Minibinder design against a Methylophaga SPOR domain-containing protein

The target is a SPOR domain-containing protein from Methylophaga.

Target sequence: ALAPALAPAPEKAAEQKNEILWVLQLASFGVRDNADALSKELESMGYNPLIEIVKTDKNPIYRVRLQPVADRDKLEKTAKMLSEKLKLSTQILQYQP

Starting minibinder: QPLRTYFFDLENENGSLIASVEIEAADDAEARRHLPKVIESGRSLLRRFKMPSPLRLTVRLGGRLVAVAVVRLEEEEQ

A model of the two together, with the target as the first chain:
Amino acid sequence: ALAPALAPAPEKAAEQKNEILWVLQLASFGVRDNADALSKELESMGYNPLIEIVKTDKNPIYRVRLQPVADRDKLEKTAKMLSEKLKLSTQILQYQP
Amino acid sequence: QPLRTYFFDLENENGSLIASVEIEAADDAEARRHLPKVIESGRSLLRRFKMPSPLRLTVRLGGRLVAVAVVRLEEEEQ
């Protein structure tokens, strides 16, 4: 049996490390078209955003986020610039896969 | 002092969520201090994304209502 030794999985060696990752959330919308529009704007600025769909007790919401990164200080600079440019209150959150 | 997660929800007249922001604050007073910036962010959303106006902004901690405001596109440009 493979009791403890399966932990060093190839996936860990292949793609990632045990580090804390951070994500910038630009906005949460109740209308998909608005999330799509912001995503396209971010793509035109060179980012690779994603849209996360979250169910609520009212209606689904569409969270527009950037990809997770490890460098929180760099992300804070990006967040300040994007918040000012887009006139949005953005959030930096710890990524929870 | 533990931080708590406050929900700043922008809602239409039917109570549907139009936008939402989560802000960590230590207490209700600190959460309310974020209102001016969240209101301005809501106005930017109204201008940028052709949303209905007015919208209702609620601040909640869990199920408890902490504050309410109205966000209108044109009231503060006069």

Every structure and binding outcome here is computed, and nothing has been measured.

With S41->T, the binder's predicted hold on the target is about unchanged. The swap adds a methyl group to a small polar side chain in the binder's first helix. Neither version settles into a reliable pose, so there are no contacts to compare, and the starting design remains the parent sequence.

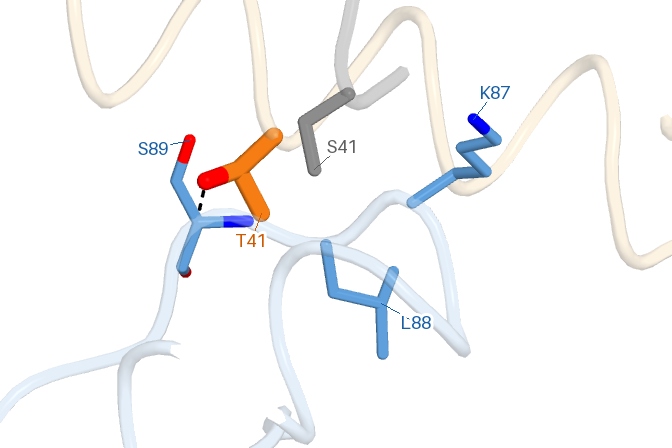
S41->T beside target K87, L88 and S89, with the old side chain in gray, the new one in orange and target residues in blue. These views use one predicted model apiece and draw its polar contacts as dashes; a bond that most other predictions lack is treated as absent in the text.

Against the parent sequence, the G15->N/E22->R mutant loses on predicted affinity. One swap replaces a flexible loop glycine, and the other reverses a charge on the second strand. The binder's placement is still uncertain and neither swap can be singled out. Both are dropped.

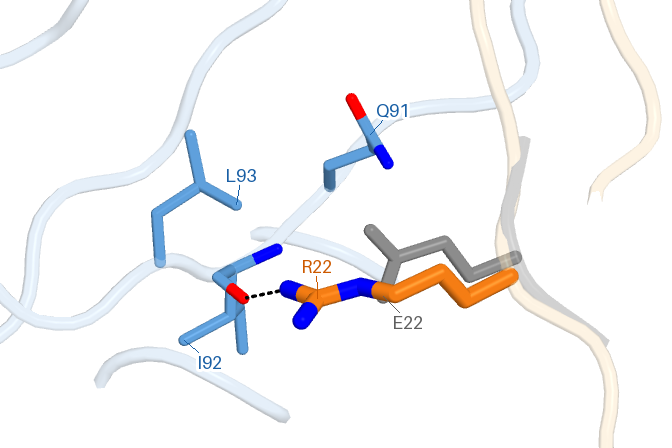
E22->R near target Q91, I92 and L93, with the old binder laid onto the new pose.

N12->E is expected to leave binding roughly as is. It puts a negative charge in a binder loop, but no dependable pose emerges, and N12 stays.

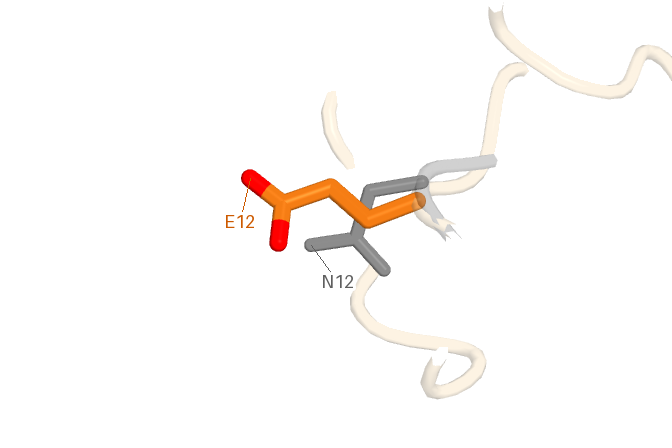
N12->E, with no target residue close enough to draw.

The model says L17->N weakens the interface. A hydrophobic loop residue becomes a polar amide, which may remove useful packing surface, though there is no trustworthy pose to confirm this. L17 is retained.

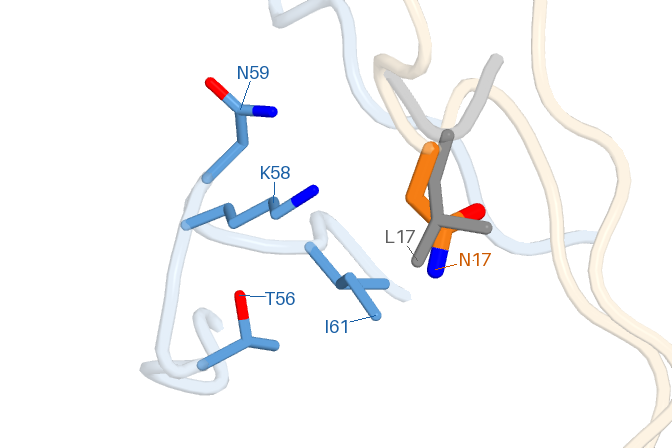
L17->N with target T56, K58, N59 and I61.

Once L45->I is introduced, the design is predicted to be a far tighter binder. A confident pose appears, with I45 in the first helix resting against target F29 and L88. Isoleucine is as large as leucine but branches closer to the backbone, and that shape plausibly fits this hydrophobic pair better. The mutant becomes the parent sequence.

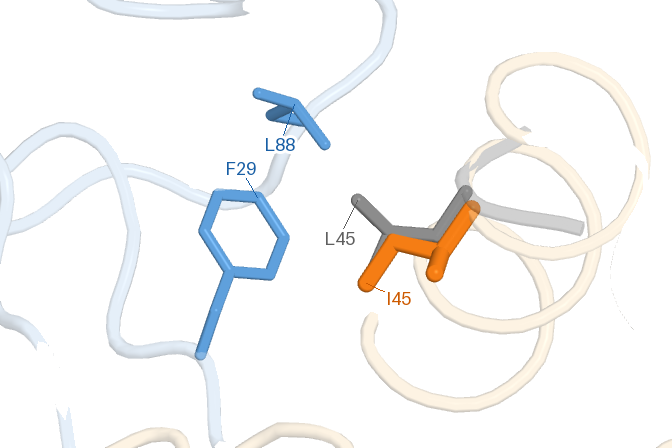
L45->I with target F29 and L88.

For the R60->S mutant, the predicted strength of binding shrinks sharply. Binder R60, on the third strand, has no lasting contact with the target, yet serine there costs the design its defined pose. Contacts do not explain this, although the arginine may support the binder's own fold. The swap is discarded.

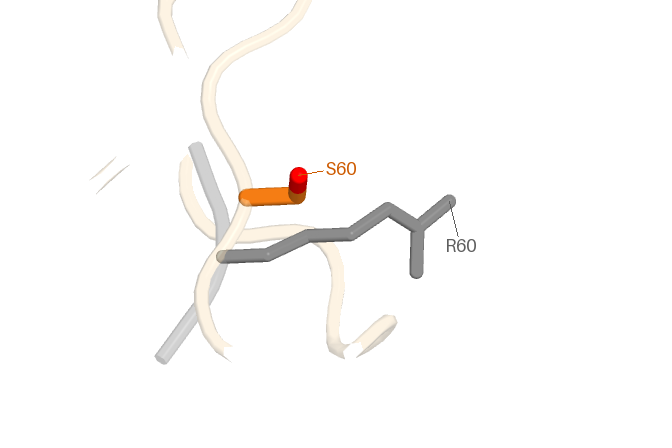
R60->S, with no target residue within drawing range.

With S20->T, the modelled hold on the target tightens greatly. Both serine and threonine at this second-strand position make a backbone-to-backbone hydrogen bond with target S28, so the gain does not come from a new bond. Beta-branched residues favor strands, and threonine may steady the stretch that pairs with the target. T20 joins the parent sequence.

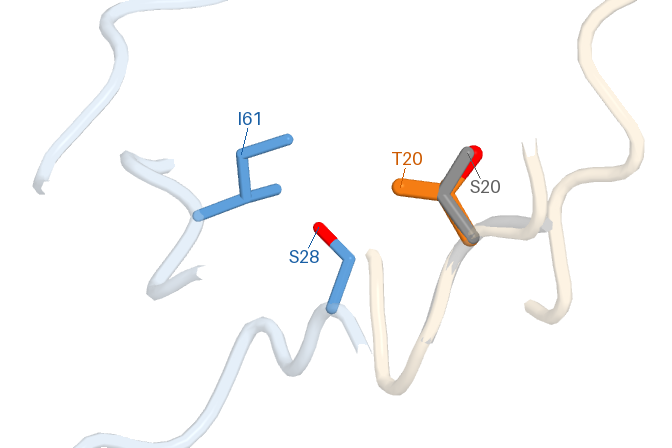
S20->T with target S28 and I61.

The K37->E/E75->P mutant wins on predicted affinity against the parent sequence. In the binder's first helix, K37 only grazes target S89, whereas E37 hydrogen-bonds to it and packs against it. A carboxylate is a good acceptor for a serine hydroxyl. Binder position 75, in a loop near the C terminus, has no steady target contact as either residue. The new bond is a plausible contributor, but the swaps are only tested together, and both are carried forward.

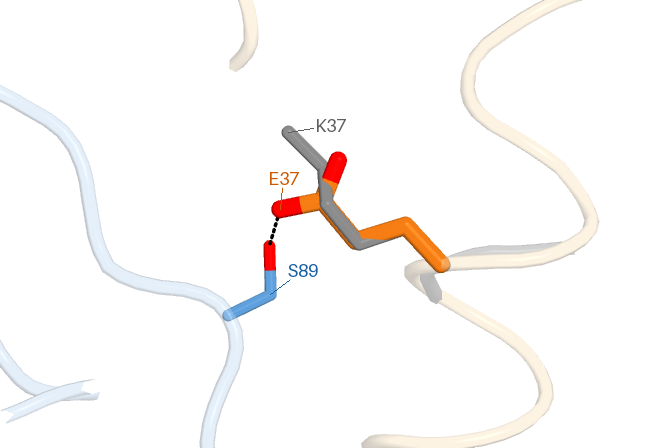
K37->E with target S89.

V38->L is expected to weaken binding severely. Binder V38, in the same helix, just brushes target S89, and with leucine the complex has no reliable pose. The longer side chain may crowd the interface or disturb how the helix sits on the rest of the binder. V38 stays.

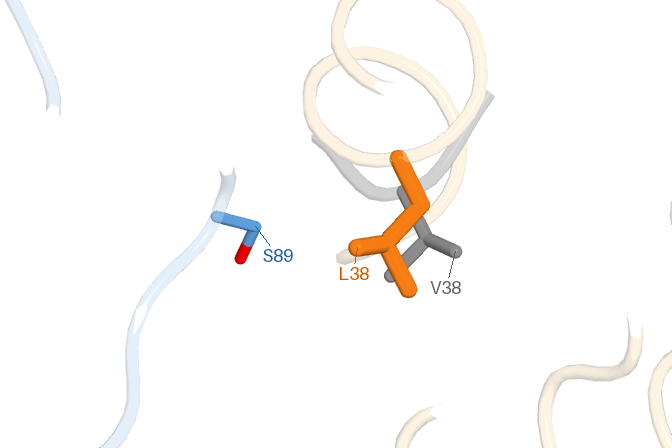
V38->L with target S89.

According to the model, F7->V weakens the interface. Neither residue at this first-strand position makes steady contact with the target, but elsewhere binder E22 loses its salt bridge to target R63, and binder E37 stops packing against target S89. Removing a large aromatic ring may reshape the binder enough to shift these groups. The parent sequence keeps F7.

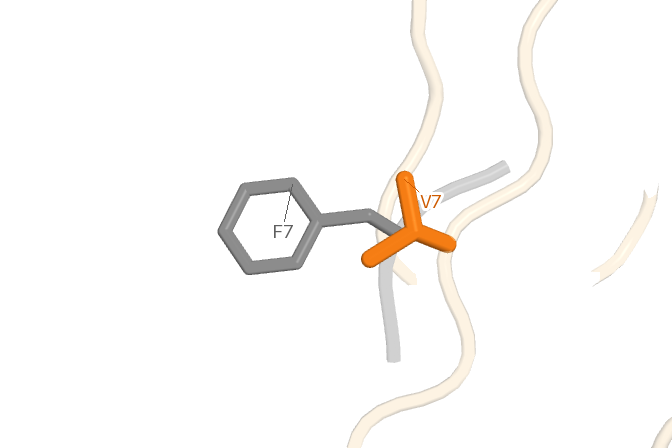
F7->V, with no target residue near enough to show.

Once A19->S/V21->E is introduced, the design becomes a weaker binder in the prediction. Both swaps make the second strand more polar. Binder A19 lightly touches target S28, F29 and G30, while S19 packs against F29. Position 21 only skims target S89 as either valine or glutamate.

Elsewhere, binder G15 gains a backbone hydrogen bond to target K58, and T20 replaces L17 in packing against target I61. Binder E37 loses both its hydrogen bond and its packing with target S89. This suggests a shifted interface whose gains do not cover its losses, and neither swap is kept.

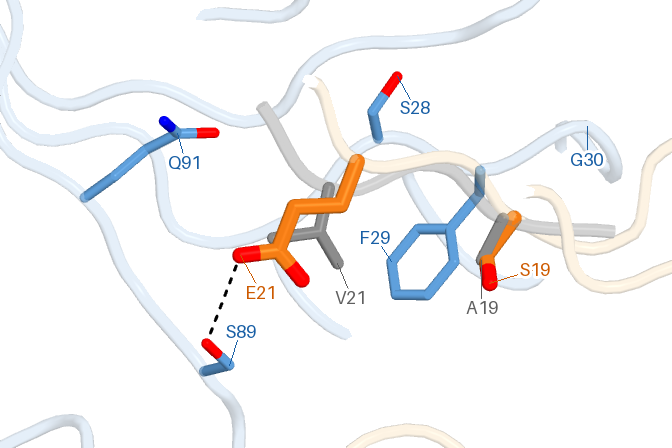
A19->S/V21->E with target S28, F29, G30, S89 and Q91.

For the M51->L mutant, computed binding strength falls steeply. M51, in a binder loop, makes slight contact with target V31 and N34, and leucine does not maintain it. The long, flexible methionine may reach where a branched side chain cannot, though so light a contact hardly accounts for the size of the drop. M51 is retained.

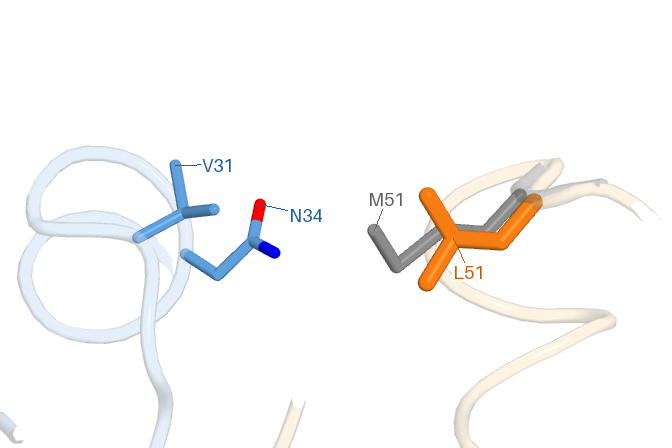
M51->L with target V31 and N34.

With F49->M, the predicted hold on the target loosens drastically. Binder F49, in the first helix, packs against target F29 and N34, and the mutant can no longer be placed with confidence. Methionine is also hydrophobic, so the site probably needs the broad, rigid face of the ring. F49 stays.

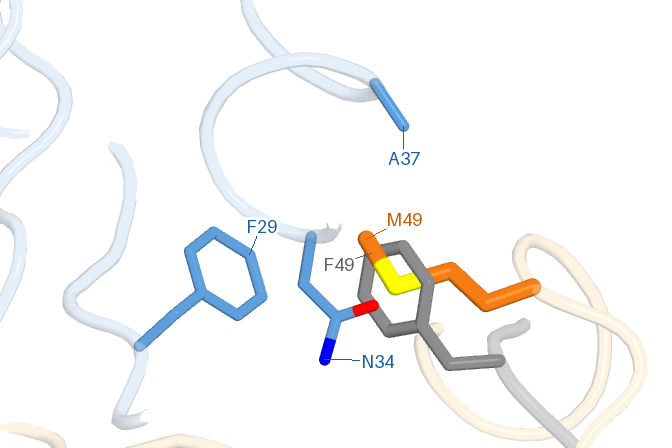
F49->M with target F29, N34 and A37.

Against the parent sequence, the F7->V/V21->E mutant loses heavily on predicted affinity. Binder position 7 still has no steady target contact, while E21 forms a hydrogen bond to target S89, which V21 only grazes. Binder T20 gains packing on target I61, and binder S44 gains a hydrogen bond to the backbone of target L86. However, L17 comes off target I61, and the salt bridge from E22 to target R63 is lost, as with F7->V alone.

The drop is larger than for that single swap, which suggests that E21 adds a cost despite its new bond, perhaps by putting a charge where the binder needs a nonpolar strand residue. Both swaps are discarded.

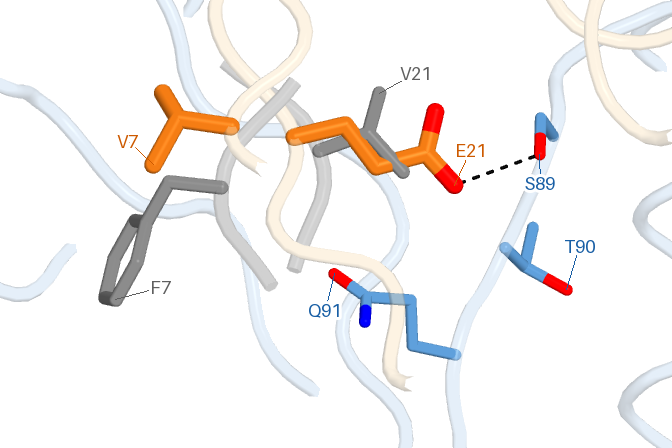
F7->V/V21->E with target S89, T90 and Q91.

E11->R/R60->S is expected to weaken binding greatly. Binder E11, on the first strand, forms a salt bridge with target K58. Arginine has the same charge as that lysine and makes no steady contact. Position 60 again has no lasting contact with the target. Binder L17 loses its backbone hydrogen bond to target N59, while S44 gains one to the backbone of target L86. The broken salt bridge is a likely cost, but R60->S alone is already very damaging in an earlier parent sequence, so the loss cannot be pinned on E11->R. Neither is kept.

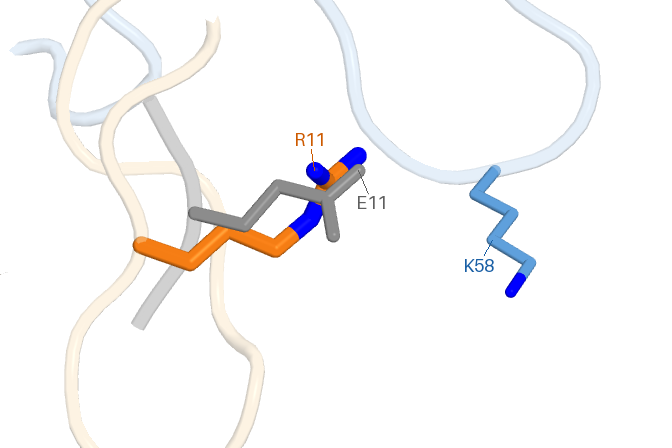
E11->R with target K58.

The model says I23->M leaves the interface about as strong as before. On the binder's second strand, I23 barely reaches target Q91, and M23 lightly touches both Q91 and S89. Neither packs closely, which may be why the exchange matters so little. The parent sequence keeps I23.

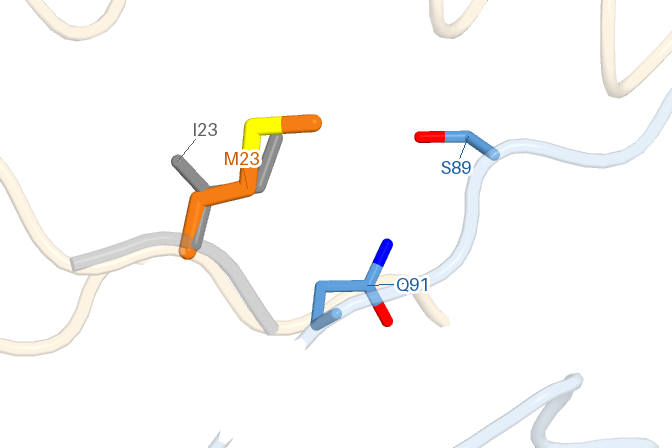
I23->M with target S89 and Q91.

The best design overall carries S20->T/K37->E/L45->I/E75->P. It has a confidently modelled interface and is predicted to bind far better than the start.

Final sequence: QPLRTYFFDLENENGSLIATVEIEAADDAEARRHLPEVIESGRSILRRFKMPSPLRLTVRLGGRLVAVAVVRLEPEEQ

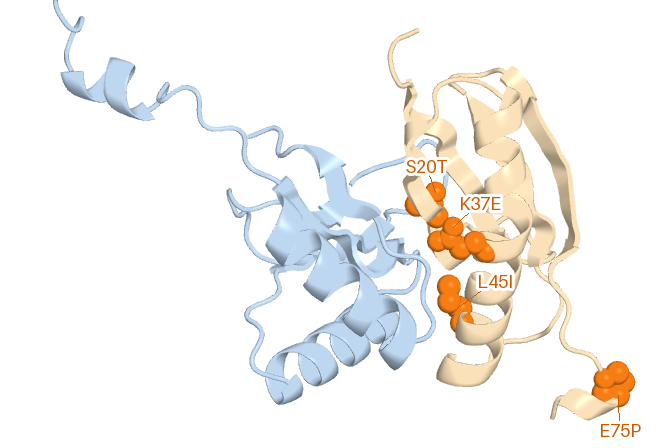
The final complex, with the target in pale blue, the binder in pale orange and side chains that differ from the start as orange spheres.

The predictions favor a binder that pairs a strand with the target and lays a helix beside it. Binder I18 and T20 make backbone hydrogen bonds with target G30 and S28, and threonine does better than serine at 20. On the helix, isoleucine at 45 covers target F29 and L88, and an aromatic ring at 49 covers target F29 and N34. Even leucine at 45 or methionine at 49 leaves the pose uncertain.

Polar groups complete the modelled site. Acidic binder residues E11 and E22 meet target K58 and R63, while basic R48 pairs with target E41 and bonds to the backbone of target L86. Binder S41 and S44, both small hydroxyl residues, bond to the backbone of target S89 and K87, and E37 bonds to S89. Hydrophobic binder L17 packs on target I61 and makes a backbone bond to target N59.

The predictions disfavor leucine at binder positions 38 and 51, asparagine at 17, and the combinations that make the second strand more polar or reverse the charge at 11 or 22. They also favor keeping binder F7 and R60, although neither has a steady contact with the target.